# Editing a nanobody against a STAS domain protein

The target is a STAS domain-containing protein from Halomonadaceae, and the binder is a 114-residue nanobody. All structures and binding effects here are computed, not measured, so they may be mistaken.

Target sequence: MTTLLSMPQVSLIAQPCALAVQGDLNVNAAAELAAAGVKWLESSRLADVVLDFSGVTKASSAAISVLFEWLRACHSLGIVVTSIALSTPLERLTSLAELDALIGSPNAEA

Starting nanobody: QVQLVESGGGLVQAGGSLRLSCAASGSISSYLRVGWYRQAPGKQRELVAAILIGGRIYYADSVKGRFTLSRDNAKNTVYLQMNSLKPEDTAVYYCNVKYLENYWGQGTQVTVSS

Predicted complex (target, then binder):
Amino acid sequence: MTTLLSMPQVSLIAQPCALAVQGDLNVNAAAELAAAGVKWLESSRLADVVLDFSGVTKASSAAISVLFEWLRACHSLGIVVTSIALSTPLERLTSLAELDALIGSPNAEA
Amino acid sequence: QVQLVESGGGLVQAGGSLRLSCAASGSISSYLRVGWYRQAPGKQRELVAAILIGGRIYYADSVKGRFTLSRDNAKNTVYLQMNSLKPEDTAVYYCNVKYLENYWGQGTQVTVSS
């Protein structure tokens, strides 16, 4: 495994077929972590990848933003995301936000 | 671009079962958010079941315990197994994929007779 970025409260780690975040992914770290992950994905030549946020210690909208930035990058690069792992706090935040959008907008246009 | 094709609808007696399929073309995978909605005549479209990002599955209270949502990523297909069907389940059922963009299928009619 390789540390791609190490900041005071959060790290980005590359594994053979995984991109993992460990620590507090706050607004101050989000842009730099997102960019580092995108750069790694671009150079990786992977067919598939796991996006691992199980080590994210706090729920934050910044973490969700980084996740979607990497999903967009994988889509653009033709990399299949085989699974997304979420920490319990982050999973609870994403589930609430998703359900509000899905239930509240049953006829949302493209 | 993703195209969604629903199948498996039809006419069934109350208490019966149907399995709906939603097959996707293009580049979708296990990370996509996939849901089934239904719309009965004169009513608003409502969410029936969904796979959320990260894999958790949601069911509407009206179908919980009777409907089961599953996914086959190798075939880019999502299934809605509907058991113990009631006349109140009569509706057009729509598959929806919401990832980077929002995609809808054409709908499949489910009719449950008394």

Numbering runs sequentially along each chain, without an antibody scheme. In CDR1, the binder's S29 hydrogen-bonds to the backbone of target V81, in a loop, and R33 forms a salt bridge with target E98. CDR2 lies along a helical stretch: L52 meets target S95, E98 and L99, I53 meets target F68, I84 and E98, R56 pairs with target E91, and Y58 rests on target L99. In CDR3, Y99 and L100 cover the target helix carrying L71, R72 and H75. Framework Y37 reaches target L102 and P106.

Each mutant is built from the incumbent, the best design so far, and compared with it. Edits always refer to the binder.

## L100F

If L100F is made, the binder is predicted to bind about equally well. The CDR3 leucine lies against target R72 and H75, and phenylalanine keeps both while adding L71. The site appears to have room for a ring, but the edit is not kept.

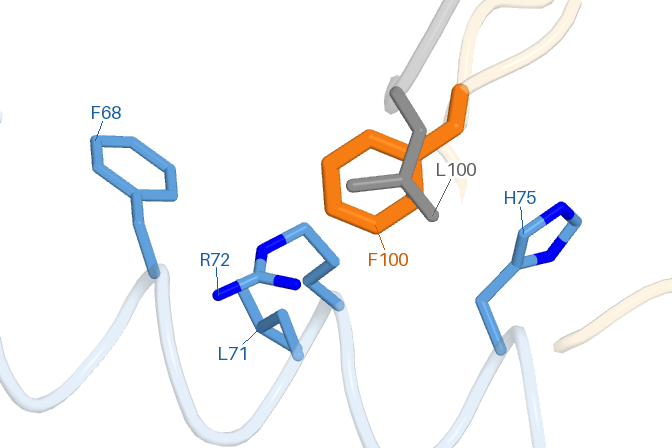
L100F beside target F68, L71, R72 and H75, with the old side chain gray, the new one orange and target residues blue. Each close-up shows one of several predicted models, with close polar atoms joined by dashes; only those that persist from model to model count as bonds in the text.

## S29R/K98R/Y99W

The S29R/K98R/Y99W mutant probably binds better, according to the model. In CDR3, lysine 98 only grazes target L102, whereas arginine lies against it and hydrogen-bonds to the backbone of target A101 and S105. A guanidinium group is well suited to engaging several carbonyls at once.

W99 stays on target L71 and H75 but loses the tyrosine's hydrogen bond. R29 trades its bond to target V81 for contact with V80, and framework L47 gains target I103. No edit can take sole credit, and all three enter the incumbent.

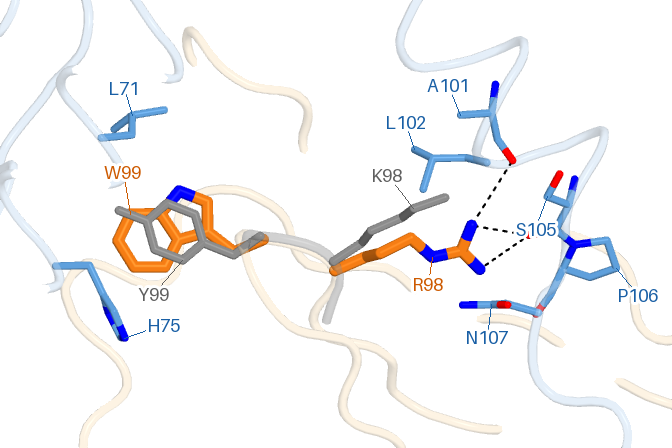
K98R and Y99W with target L71, H75, A101, L102 and S105 to N107.

## R33Y/W99F/L100H

Due to R33Y/W99F/L100H, the predicted interaction is severely undermined. The edits remove the salt bridge to target E98, shrink the ring against target L71 and H75, and put a polar histidine where leucine met target R72 and H75. No reliable pose emerges, so the cause is unresolved and the incumbent stays.

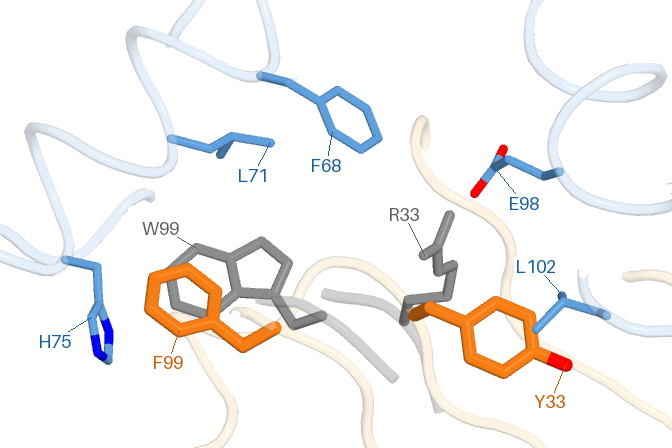
R33Y and W99F, laid onto the incumbent's pose, near target F68, L71, H75, E98 and L102.

## L52G/I53L/L100M

Mutant L52G/I53L/L100M is computed to be strongly affinity-lowering. Glycine removes the CDR2 side chain that covers target S95, E98 and L99. The other edits stay hydrophobic but change shape, position 53 beside target F68 and I84, and position 100 beside R72 and H75. Lost packing is a plausible cause, though the model cannot place this mutant with confidence.

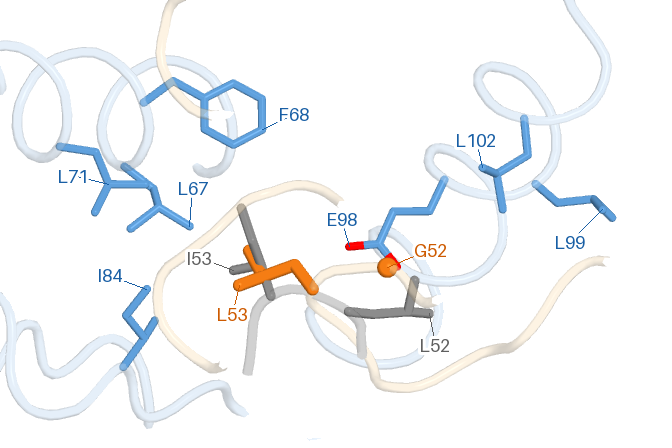
I53L and L52G among target F68, L71, I84, E98, L99 and L102.

## Y31G

In this binder, Y31G reduces predicted binding. The CDR1 tyrosine has no consistent target contact, and glycine only brushes target V81 and I84. The contacts do not explain the loss, and the tyrosine stays.

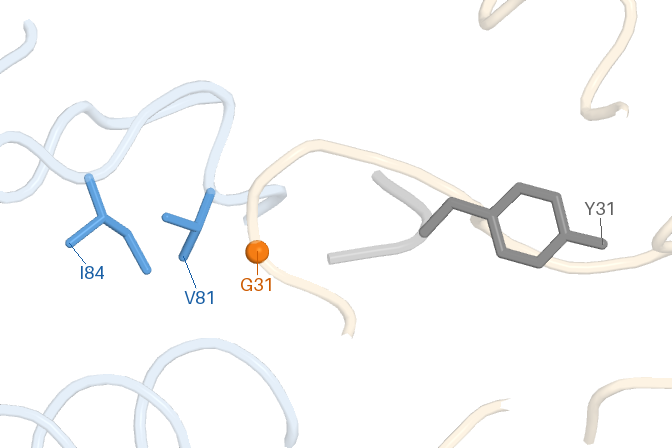
Y31G near target V81 and I84, with the old binder laid onto the new pose.

## S30Q

Predicted affinity for the S30Q mutant goes down. The CDR1 serine is in faint contact with target V80 and V81, and glutamine settles against V80. Elsewhere, binder L32 leaves target I84, L47 leaves target I103, and R56 loses a hydrogen bond to target S95. The longer side chain may gain its local contact by nudging the rest of the binder out of place. It is dropped.

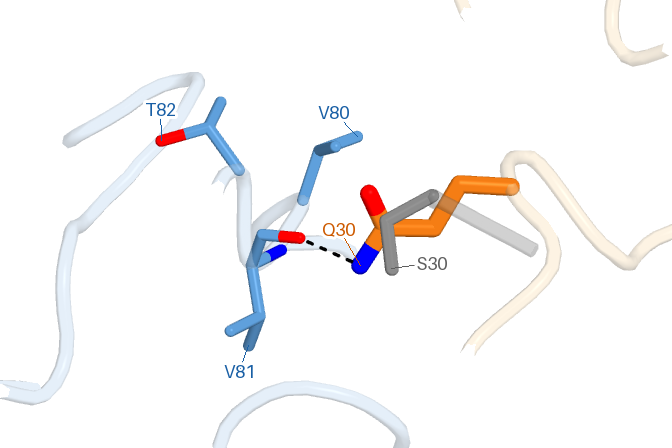
S30Q beside target V80, V81 and T82.

## Y58R

If Y58R is made, the binder is expected to bind far worse. The CDR2 tyrosine rests on target L99, and with arginine no dependable pose is found. This single edit suggests that the target leucine favors a broad aromatic face over a flexible, charged chain. Y58 stays.

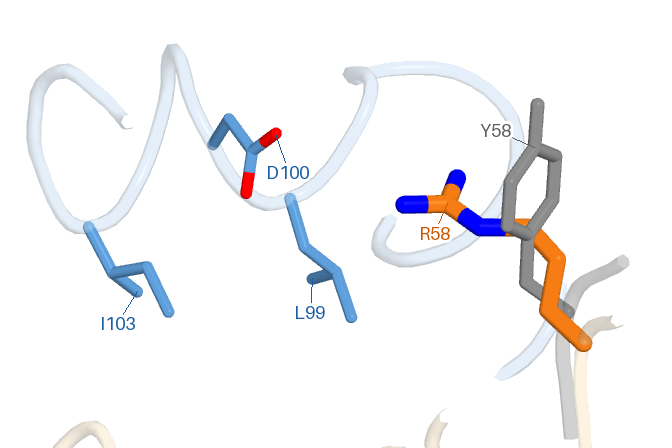
Y58R near target L99, D100 and I103.

## R33A

The R33A mutant probably binds better, as modelled. The CDR1 salt bridge disappears, and alanine scarcely reaches target E98. Around it the interface rearranges: binder Y31 gains target V81 and I84, while binder L32 and I53 lose I84. W99 moves from target L71 to F68, also lying against target E98, A101 and L102 and hydrogen-bonding to E98.

One reading is that the long arginine takes up space the tryptophan can use better. A salt bridge carries a desolvation cost and is not automatically worth keeping. R33A joins the incumbent.

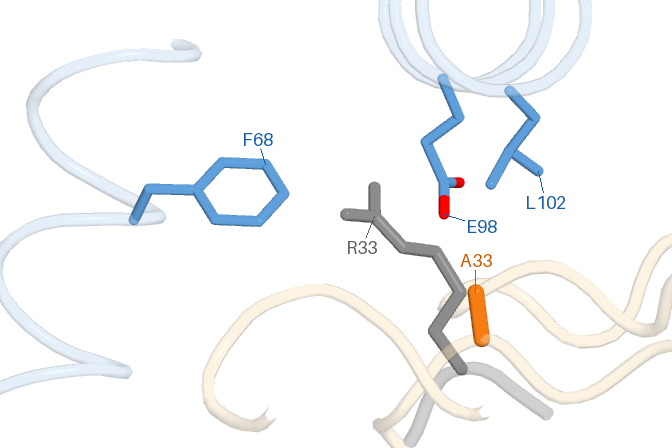
R33A with target F68, E98 and L102.

## R56H/W99I/N102R

Due to R56H/W99I/N102R, the modelled interaction is greatly weakened, with no trustworthy pose. Histidine is shorter than the CDR2 arginine that bonds to target E91 and S95. Isoleucine lacks the indole that spans target F68 to L102 and bonds to E98. Arginine replaces the CDR3 asparagine that bonds to the backbone of target A108 and E109. Any of these could matter, and none is kept.

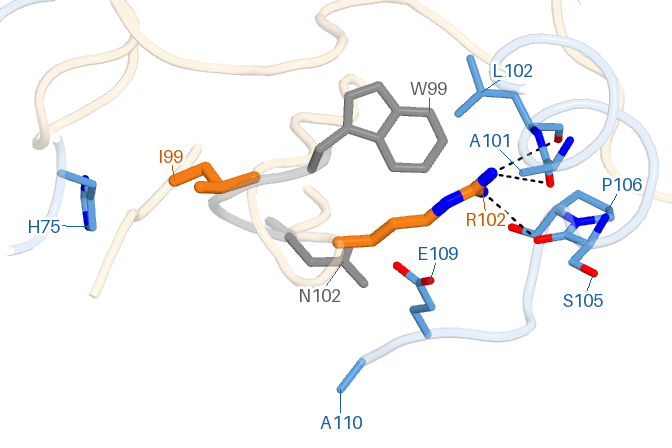
N102R and W99I with target H75, A101, L102, S105, P106, E109 and A110.

## Y31S/G54R/R98M

Mutant Y31S/G54R/R98M is predicted to be sharply affinity-lowering. Serine removes a ring that now lies along target V81 to I84, and arginine adds bulk at a CDR2 glycine close to target E98. Methionine cannot donate the hydrogen bond that binder R98 makes to the backbone of target S105. The mutant has no well-defined pose to separate these effects, and it is set aside.

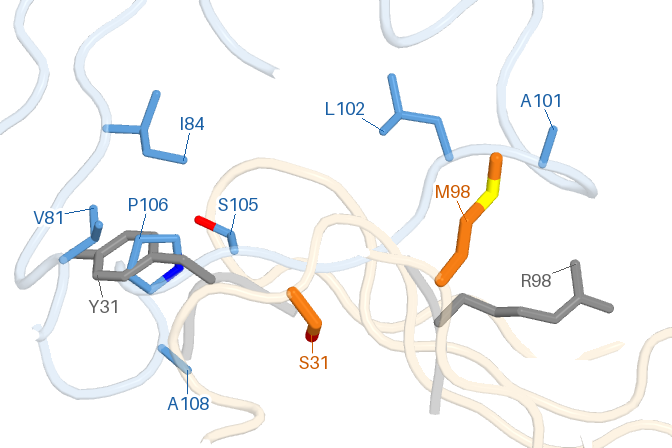
R98M and Y31S with target V81, I84, A101, L102, S105, P106 and A108.

## G54N/Y58A/E101I

In this binder, G54N/Y58A/E101I greatly reduces computed binding and leaves the pose uncertain. Alanine strips away the ring covering target L99 and I103, so the result agrees with Y58R. However, the lost glycine at 54 may also matter, as may replacing the CDR3 glutamate that touches target H75. The incumbent stands.

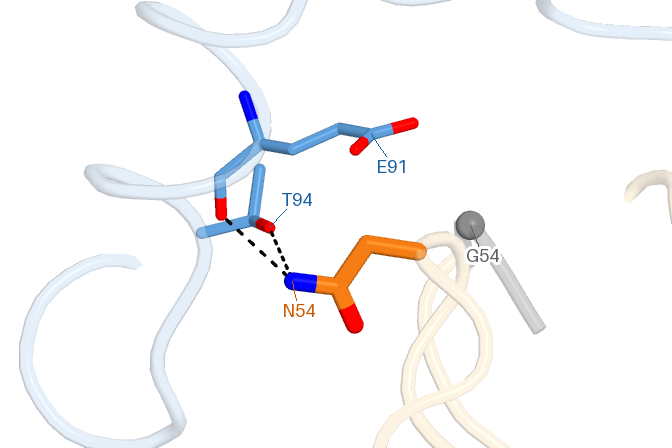
G54N near target E91 and T94.

## Y31F/Y58K/L100F

Predicted affinity for Y31F/Y58K/L100F goes far down, and the binder shifts on the target. F31 keeps no lasting contact, where tyrosine lay along the strand and bonded to the backbone of target T82. K58 gives up target L99 and I103 and only skims L96. F100 exchanges target L71 for F68.

Binder L32 and I53 gain contacts, but L52 loses target S95 and L99, and L47 loses target L102. The hold on this hydrophobic stretch seems to loosen, and the mutant is discarded.

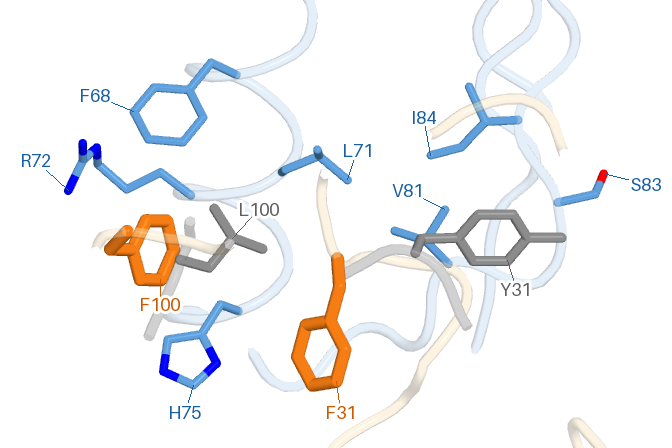
L100F and Y31F with target F68, L71, R72, H75, V81, S83 and I84.

## L52P

If L52P is made, the binder is predicted to bind much worse, without a credible pose. Proline cannot match leucine's reach across target S95, E98 and L99. It also constrains the backbone next to binder I53, whose main chain bonds to target E98. Either could explain the loss, and leucine stays.

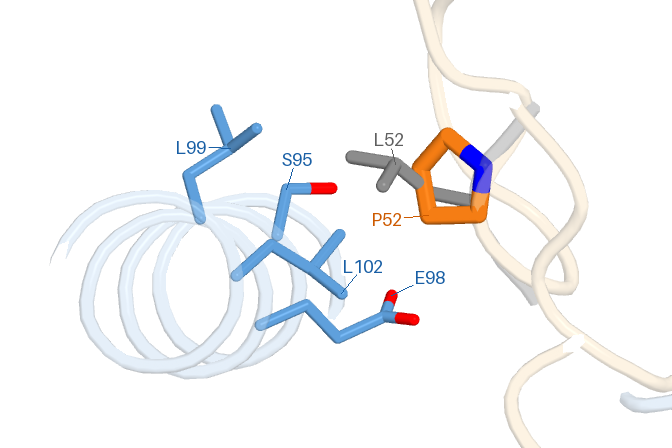
L52P, laid onto the incumbent's pose, beside target S95, E98, L99 and L102.

## I53Y

The I53Y mutant probably binds far worse, by prediction. Isoleucine fits against target F68, T94 and E98, while the tyrosine mutant cannot be positioned reliably. The space may suit a compact, branched side chain better than a long ring with a hydroxyl. I53 is retained.

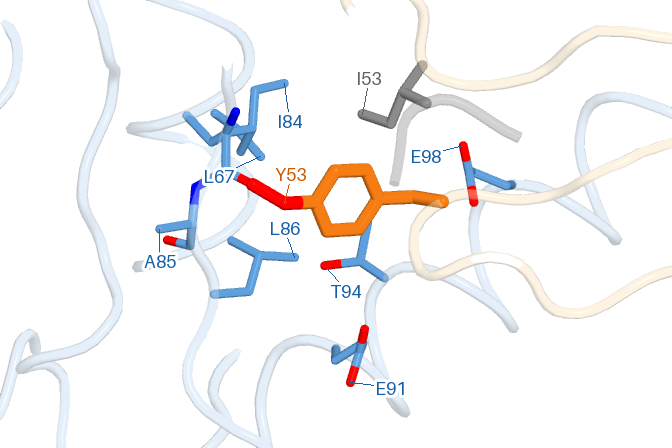
I53Y among target L67, I84, A85, L86, E91, T94 and E98.

## A33R/Y58N/L100F

Due to A33R/Y58N/L100F, the computed interaction is badly undermined, and no convincing pose remains. The mutant reverses the favorable R33A edit and puts a small polar group in place of the ring over target L99 and I103. These are likelier causes than L100F, which was neutral alone. Nothing is carried forward.

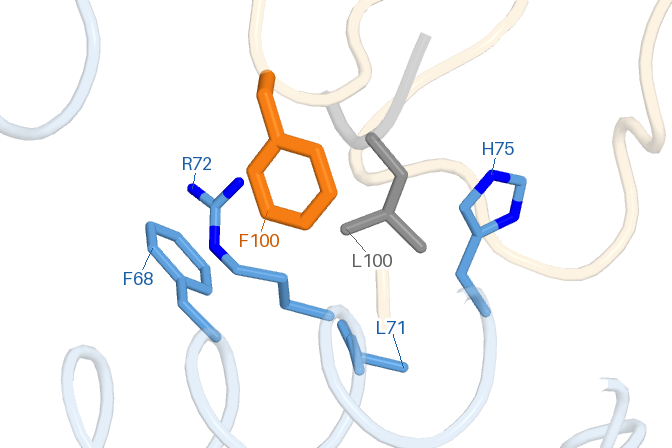
L100F with target F68, L71, R72 and H75.

## R29Q/L52M/I53Q

Mutant R29Q/L52M/I53Q is modelled as strongly affinity-lowering. R29 only grazes target I79 and V80, so suspicion falls on CDR2. There, flexible methionine replaces the leucine on target L99, and polar glutamine replaces the isoleucine on target F68. With no secure pose this remains an inference, and the incumbent is unchanged.

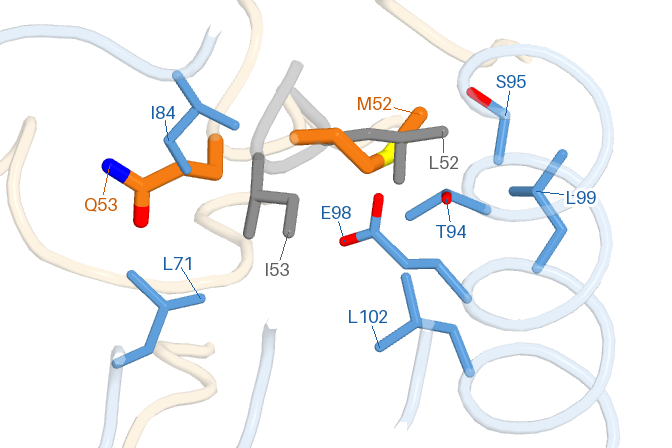
I53Q and L52M, laid onto the incumbent's pose, near target I84, T94, S95, E98 and L99.

## R29S/Y31G/L100F

In this binder, R29S/Y31G/L100F boosts predicted binding. Restored S29 again hydrogen-bonds to the backbone of target V81. G31 gives up the tyrosine's strand contacts and only lightly meets target L71, V81 and I84, but neighboring S30 now lies against V81 and bonds to it, including main chain to main chain. F100 adds target F68 to L71, R72 and H75, while Y58 loses target I103.

Earlier, Y31G alone was unfavorable and L100F alone was neutral, so context appears to matter. Glycine may let CDR1 approach the target backbone when positions 29 and 33 are also small, though no mutant isolates this. All three edits are kept.

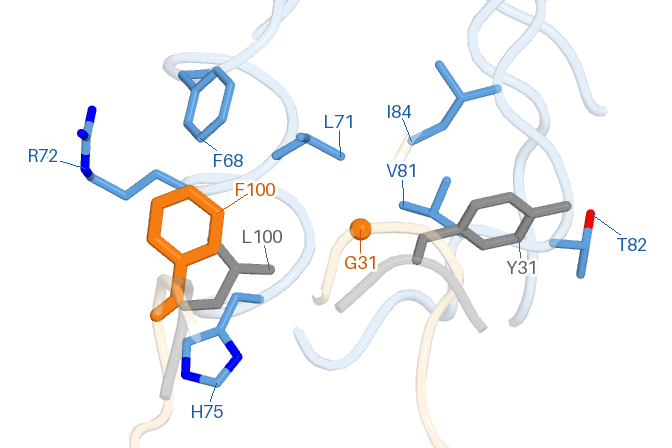
L100F and Y31G with target F68, L71, R72, H75, V81, T82 and I84.

## The resulting design

This last incumbent is the best overall. It carries Y31G/R33A/K98R/Y99W/L100F relative to the start and is predicted to bind far better, with a confidently modelled interface.

Final nanobody: QVQLVESGGGLVQAGGSLRLSCAASGSISSGLAVGWYRQAPGKQRELVAAILIGGRIYYADSVKGRFTLSRDNAKNTVYLQMNSLKPEDTAVYYCNVRWFENYWGQGTQVTVSS

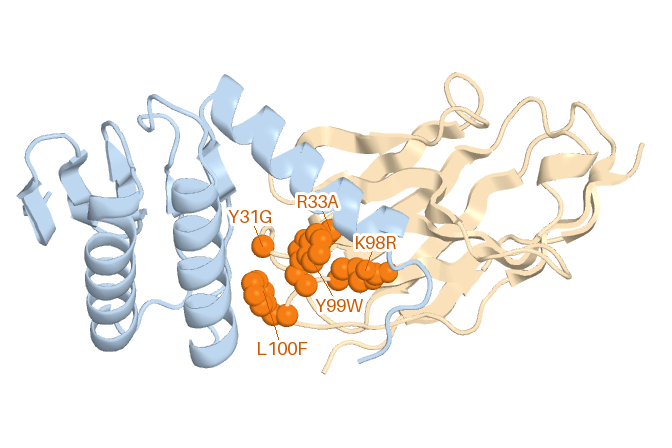
The whole final complex, with the target pale blue, the binder pale orange and side chains that differ from the start as orange spheres.

## What the target wants

The predictions favor hydrophobic cover for the target's helices. In CDR2, that means leucine at 52 and tyrosine at 58 on target L99, and isoleucine at 53 against target F68 and T94. In CDR3, tryptophan at 99 spans target F68 to L102 and bonds to E98. Position 100 accepts leucine or phenylalanine against target R72 and H75.

At the edges, they favor hydrogen bonds to the target backbone. Serines at 29 and 30 engage target V81 and T82, while binder Y37, R98, N102 and W104 follow the target from L102 into its terminal loop. The evidence for these comes mostly from contacts and combined edits.

The predictions favor alanine over arginine at 33, despite the lost salt bridge, and glycine at 31 only in combination with other edits. They argue against glutamine at 30, proline at 52, tyrosine at 53, and replacing the ring at 58 with a charged or small side chain.